Mutating a minibinder against a DUF2203 family protein

An aspartate on a target loop stands out at this site, a negative charge beside a largely hydrophobic helical surface. The target is a DUF2203 family protein from a Deltaproteobacteria bacterium, possibly a single domain of it, and the binder has 82 residues. Every structure and binding verdict here comes from computation, with no measurement behind it.

Target sequence: MSGMAPRRFTIEEANTLIPRLEMLMERLQRTVLVARSAVHEAEVEPAIRTTVDVLRVRPELAPYVAEIESTVAEIEQLGCQFKGIDLGLVDFLGERAGRPVLLCWQYGEKSIGFWHAIDEGFADRRAFPVAVTPPLQ

Starting binder: MVKITEEELEKIEKFLESLSPPVAEFLINLGMDKMLGAPPEYYKELKKVYKILKKIHKKLGEKMYIDTSQFEEFEKKLKEEE

Backbone model:
Amino acid sequence: MSGMAPRRFTIEEANTLIPRLEMLMERLQRTVLVARSAVHEAEVEPAIRTTVDVLRVRPELAPYVAEIESTVAEIEQLGCQFKGIDLGLVDFLGERAGRPVLLCWQYGEKSIGFWHAIDEGFADRRAFPVAVTPPLQ
Amino acid sequence: MVKITEEELEKIEKFLESLSPPVAEFLINLGMDKMLGAPPEYYKELKKVYKILKKIHKKLGEKMYIDTSQFEEFEKKLKEEE
Repeated sequence: MSGMAPRRFTIEEANTLIPRLEMLMERLQRTVLVARSAVHEAEVEPAIRTTVDVLRVRPELAPYVAEIESTVAEIEQLGCQFKGIDLGLVDFLGERAGRPVLLCWQYGEKSIGFWHAIDEGFADRRAFPVAVTPPLQ
Repeated sequence: MVKITEEELEKIEKFLESLSPPVAEFLINLGMDKMLGAPPEYYKELKKVYKILKKIHKKLGEKMYIDTSQFEEFEKKLKEEE
């Protein structure tokens, strides 16, 4: 029975997880690249058959699927929400002016710099003012 | 002339619908990558697969933030051949 309310992150808490998220997301995107290369090397004519083969049950893709599932599970065990491989997106449930928001991170960003409303998405994300999370150095 | 049967289309759709969203995103994007590289002579048959992928990919957008650029690119290629 997992009835706990979802944790809300501060920007500082989410920022502590970014080095781990970078490692996990890099692993995901490397898995995708390796799988894409393997499909390309196995390509046979005509191209329509290769497309169908990719989209059906293929045992050759099973290790890549398992790696993707395992890595996404690791990301979500950090308490964040996985939002996509290709865009490299993760959201954290956070708070702004007492209201829940999603703190939005894209792979390659060095810290949490954006947010959006629960019912919005990546395209509608807004930047935080610079003074919100000053770097320590 | 290579044709995709209705049975194959149904199997593709049921398989993709059985997958977790990240895995479905992965396989759909692989499929779109191959479709974008295909010669135009296959577009009529590939359009049948495309409709299934677009439908499922749109449903993924309810749970994840998805990149539609491959779909937009393929639609552009289809228009150029019509």

Each candidate is built on and compared with the baseline, the best design so far. Mutations always belong to the binder.

F26A+Y42K reduces predicted binding. Binder F26, on helix 2, sits against target V32, A35, Y64 and I68, a hydrophobic patch that alanine hardly reaches. On helix 3, K42 keeps target I48 but loses P46. Either lost ring could account for the drop.

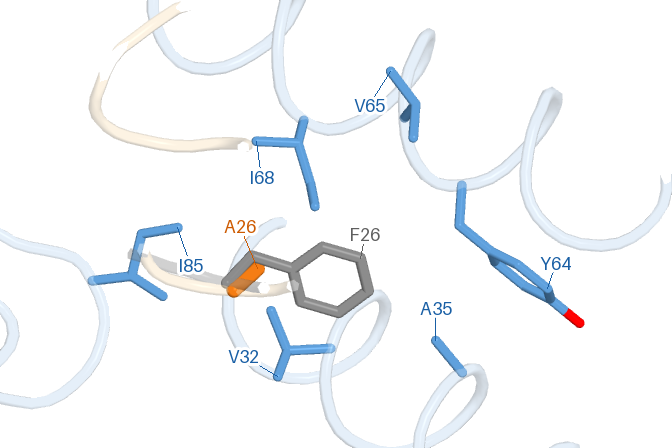
F26A near target V32, A35, Y64 and I68, with the old side chain gray, the new one orange and target residues blue. Throughout, dashed lines are the polar contacts of just the one model drawn; the text counts only contacts that most of the models share.

F15Y+F26Y+L46F is far inferior by the score. Binder Y15 keeps the old contacts on helix 1, Y26 trades target A35 and Y64 for I85, and F46 loses target T51. A hydroxyl may suit the nonpolar patch around position 26 poorly, though its effect is not isolated.

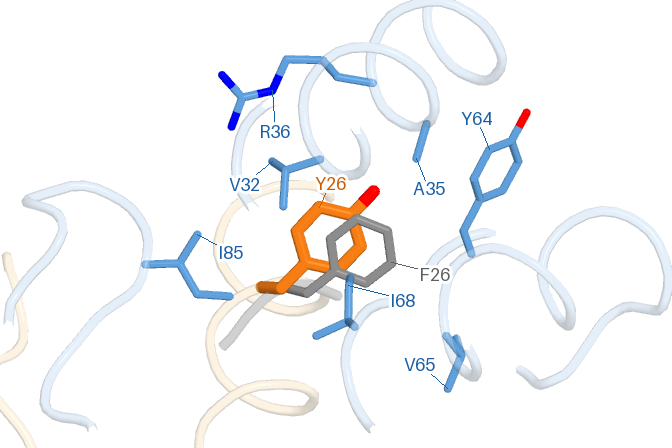
F26Y with target V32, A35, Y64, I68 and I85.

With P22Y, computed binding goes down. The tyrosine, early in helix 2, retains target V72 and F82 and adds a hydrogen bond to E76. However, binder M64 loses target F82 and other contacts lapse, suggesting that the ring's bulk disturbs the fit.

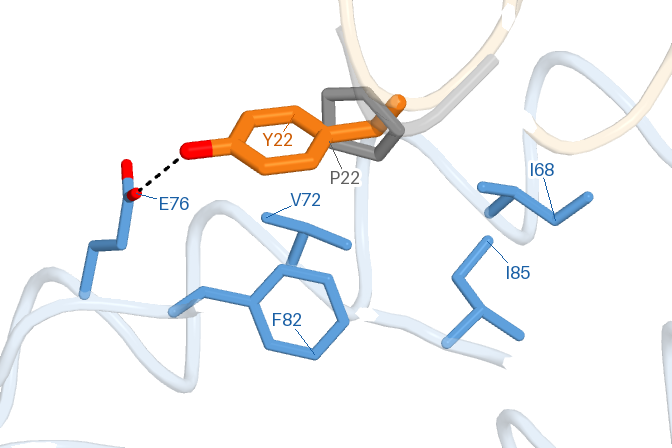
P22Y with target V72, E76 and F82.

F26A+D33Y is predicted to destabilize the complex. Further along helix 2, binder Y33 rests against target R36, which the aspartate only grazed, and hydrogen-bonds to H40. These gains apparently cannot offset alanine again vacating the hydrophobic patch.

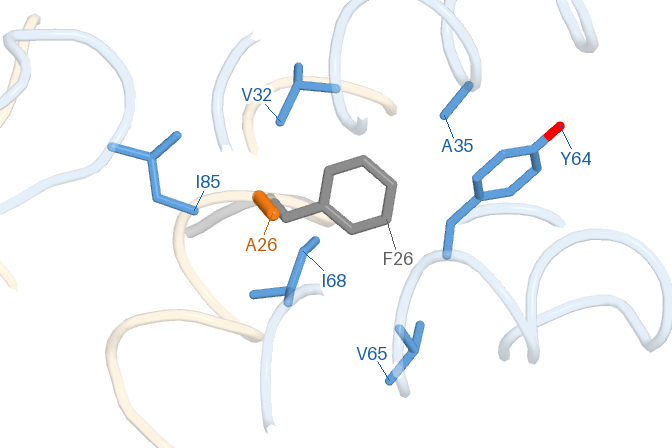
F26A with target V32, A35, Y64 and I68.

L27M leaves predicted binding essentially unchanged. The helix 2 leucine only brushes target V54, L55 and L61. The flexible methionine reaches L61 properly, while binder I12 loses target V52. The baseline keeps leucine.

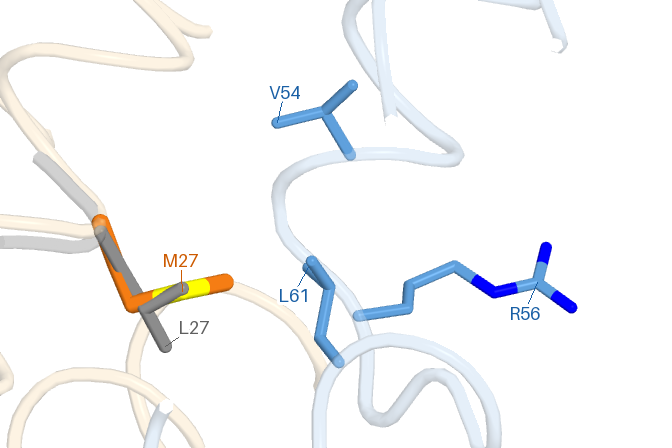
L27M with target V54, R56 and L61.

For S20H+V23F+L30M, computed binding goes down sharply. Binder H20, in a loop, hydrogen-bonds to target E76, and F23 keeps target V65 but loses E69. M30 adds target A35, V39 and L61 to the leucine's R36 and V54. Contacts lapse elsewhere, so the larger side chains may together unseat helix 2.

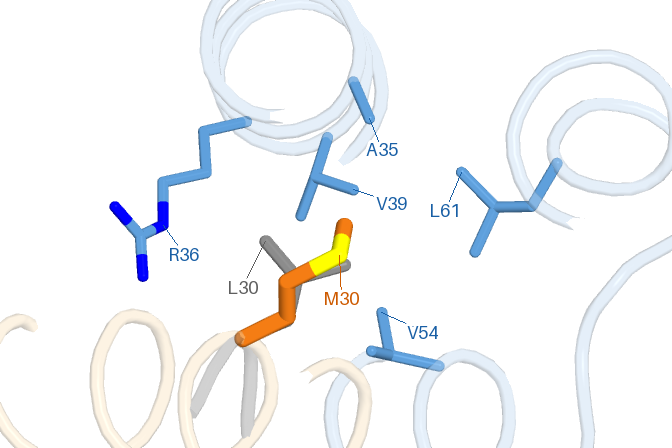
L30M with target A35, R36, V39, V54 and L61.

F26L+A38L is inferior by the score. Binder L26 holds target V32 and I68 but gives up A35 and Y64, while loop residue L38 gains firmer contact with target A47. Leucine is hydrophobic, but probably covers too little of the ring's footprint.

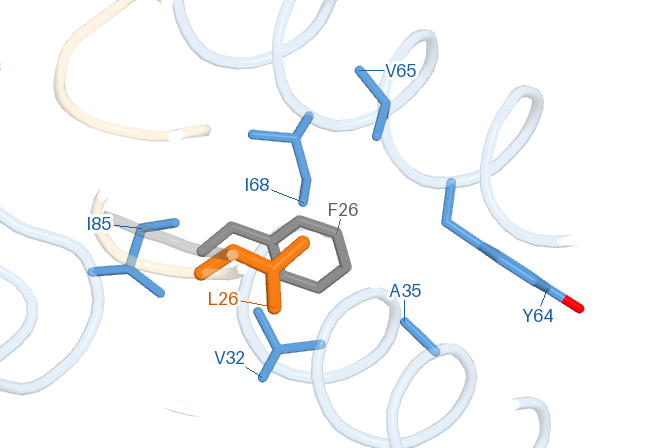
F26L with target V32, A35, Y64 and I68.

P22A+Y65D improves predicted binding and becomes the baseline. Binder A22 keeps target F82 and releases V72. Loop residue D65 preserves the backbone pairing with target K83 and the contacts with L89 and F122, exchanges L87 for G121, and hydrogen-bonds to the F122 backbone. That bond may outweigh repulsion from nearby target D91, although neither mutation is tested alone.

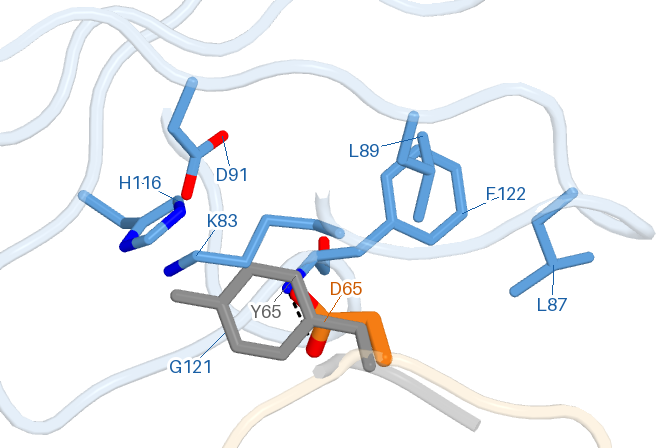
Y65D with target K83, L87, L89, D91, G121 and F122.

After K11E, predicted binding is about unchanged. The helix 1 lysine has no lasting partner, whereas glutamate forms a salt bridge with target R56. Exposed ion pairs often gain little because water competes for both charges. Lysine stays.

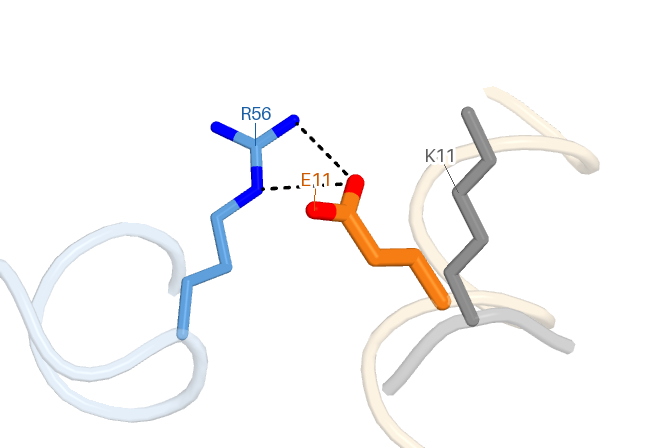
K11E with target R56.

A22Y+E25R is predicted to destabilize the complex. Binder Y22 again reaches target V72 and E76, and again M64 loses target F82. On helix 2, R25 replaces a like-charge pairing with target D86 by a salt bridge, but forfeits the glutamate's hydrogen bonds to the I85 and D86 backbone. Those bonds may matter more than matching charges.

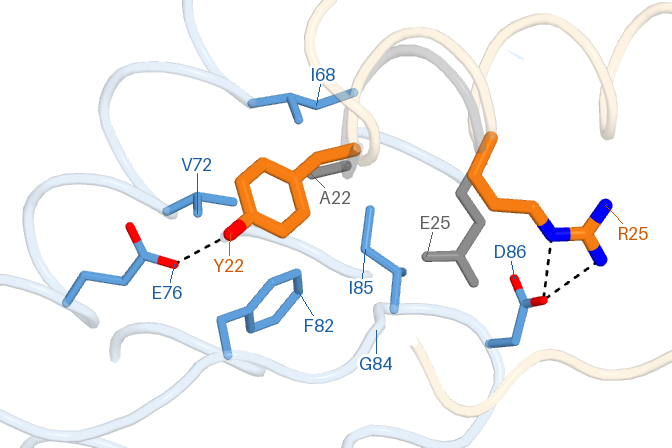
A22Y+E25R with target V72, E76, F82, I85 and D86.

N29T is superior by the score and is carried forward. Threonine keeps this helix 2 position's hydrogen bond to target D86, and binder E25 now also lies against D86. The shorter, less flexible side chain may let the helix settle closer to that loop.

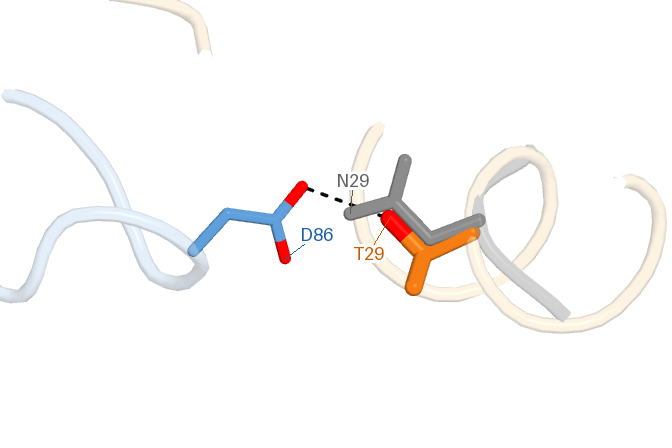
N29T with target D86.

L16V+I28Q+I66E greatly reduces predicted binding, and no reliable complex emerges. In the baseline, binder L16 and I28 only skim target L55, and loop residue I66 skims target L87. Such marginal contacts do not explain the result; these hydrophobic residues may support the binder's own fold.

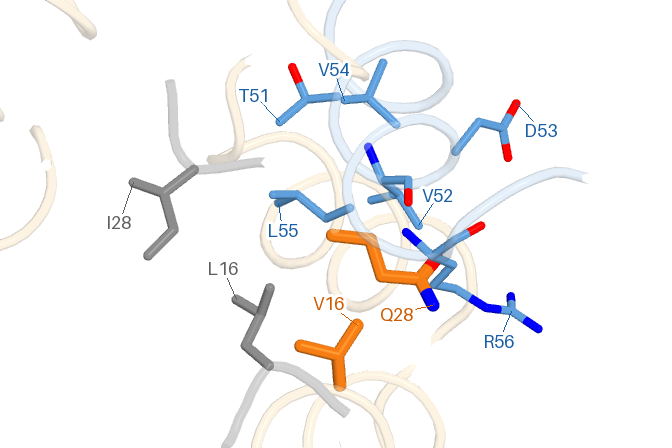
L16V and I28Q, laid onto the earlier design's pose, near target V54, L55 and R56.

L30E is predicted to destabilize the complex severely. The helix 2 leucine lies against target R36 and V54. Glutamate forms a salt bridge with R36 but loses V54. Stripping water from a carboxylate in this hydrophobic setting probably costs more than the ion pair returns.

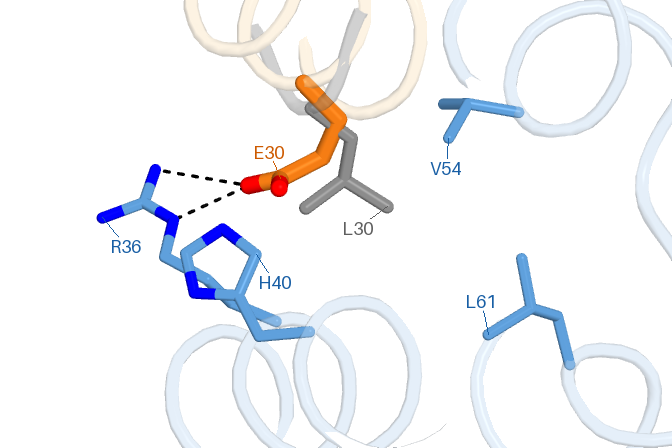
L30E with target R36, H40, V54 and L61.

I4V+K11E makes no clear difference to computed binding and is dropped. Near the binder's N-terminus, the shorter V4 keeps target V52 but loses I48. Binder E11 and E8 both form salt bridges with target R56, without evident benefit.

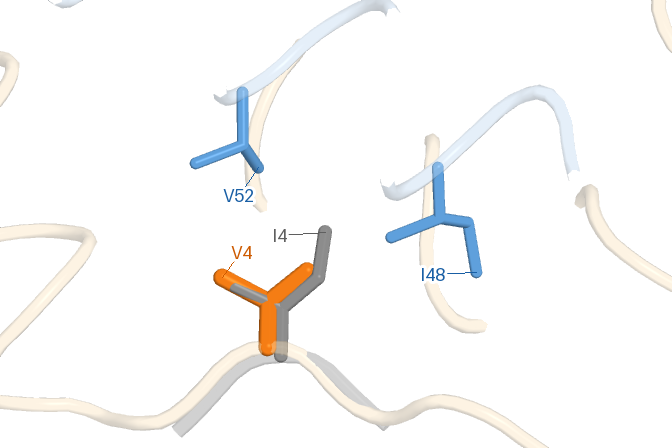
I4V with target I48 and V52.

K34I+G37E is level with the baseline by the score and is not adopted. Late in helix 2, binder I34 adds target T51 and V54 to the lysine's V39 and T50, while position 37 still has no stable partner. Binder Y42 loses target P46, perhaps offsetting the gain.

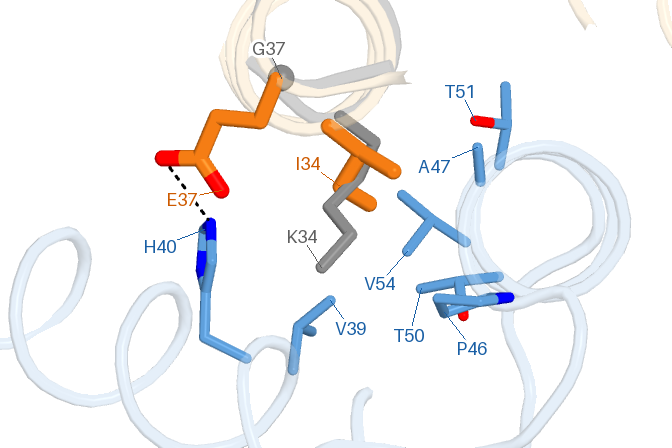
K34I+G37E with target V39, P46, T50, T51 and V54.

K11E, now on the baseline containing T29, again leaves predicted binding unchanged. The previously unpartnered position pairs with target R56, as does binder E8, but this charge complementarity still seems to add little.

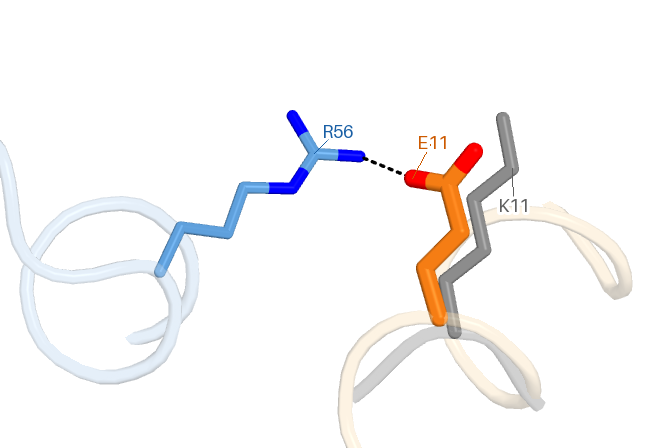
K11E beside target R56.

With V23L+F26H+A38G, computed binding goes down steeply and the binder cannot be placed dependably. In the baseline, V23 meets target V65 and E69, F26 covers V32, A35 and I68, and A38 grazes A47. Polar histidine on the hydrophobic patch is a plausible cause, but the other mutations may contribute.

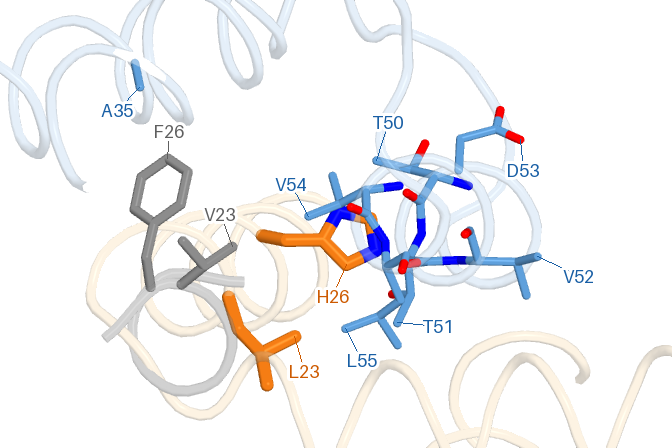
F26H and V23L, laid onto the earlier design's pose, with target A35, T51, V54 and L55.

I12L+K63E+D65V reduces predicted binding. Binder L12 keeps target L55 but loses V52, and E63, ending helix 3, remains peripheral. Valine at binder position 65 preserves the pairing with target K83 but loses G121 and the hydrogen bond to the F122 backbone. Removing the like charge near target D91 evidently does not rescue the combination.

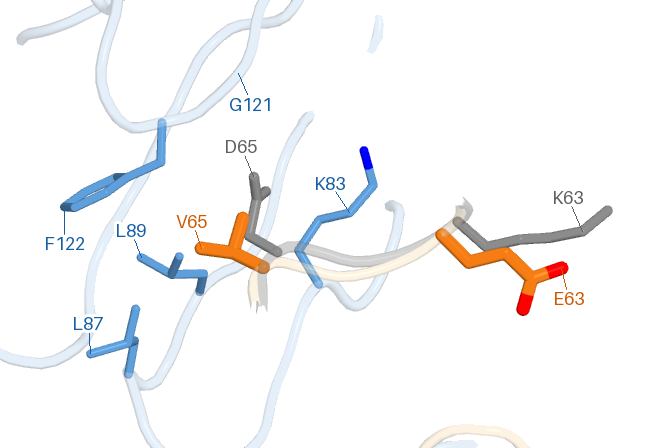
D65V and K63E with target K83, L89, G121 and F122.

F15N+K34I+G37E is predicted to stabilize the complex and becomes the baseline. Binder F15 lay across target L55, R56 and V57; asparagine keeps R56 and hydrogen-bonds to the L55 backbone. I34 adds target A47 and V54, and E37 just reaches H40. Since K34I+G37E alone was neutral, F15N appears to make the difference in this background, perhaps by satisfying an exposed backbone group.

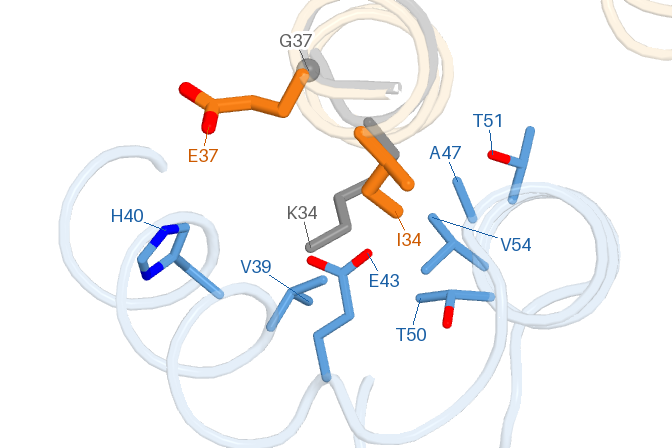
K34I+G37E with target V39, H40, A47, T50 and V54.

The best design overall carries F15N+P22A+N29T+K34I+G37E+Y65D. Its predicted binding is far better than that of the start, and its modelled interface is confident.

Final binder: MVKITEEELEKIEKNLESLSPAVAEFLITLGMDIMLEAPPEYYKELKKVYKILKKIHKKLGEKMDIDTSQFEEFEKKLKEEE

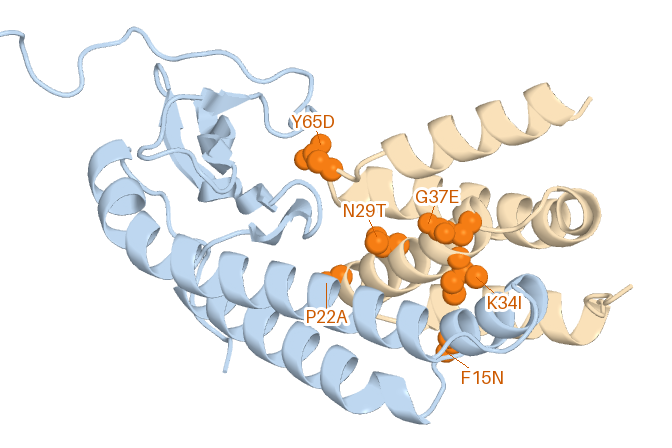
The whole final complex, with the target pale blue, the binder pale orange and side chains that differ from the start as orange spheres.

The predictions favor a hydrophobic center on binder helix 2. Phenylalanine at 26 covers target V32, A35, Y64, V65 and I68, and every candidate replacing it fares worse, though always with other mutations present. Leucine at 30 meets target A35, R36, V54 and L61, and either isoleucine or lysine fits at 34. Binder I4, I12, Y42 and L46 supply further nonpolar contact along target I48, V52 and L55.

Around this center, the predictions favor polar side chains that make hydrogen bonds: N15 to the target L55 backbone, E25 to the target I85 and D86 backbone, T29 to target D86, and D65 to the target F122 backbone. They argue against tyrosine at binder position 22, a negative charge at 30, and changing hydrophobic positions 16, 28 and 66 together. Added salt bridges to target R56 bring no computed gain, and those to R36 or D86 do not compensate for the contacts they displace.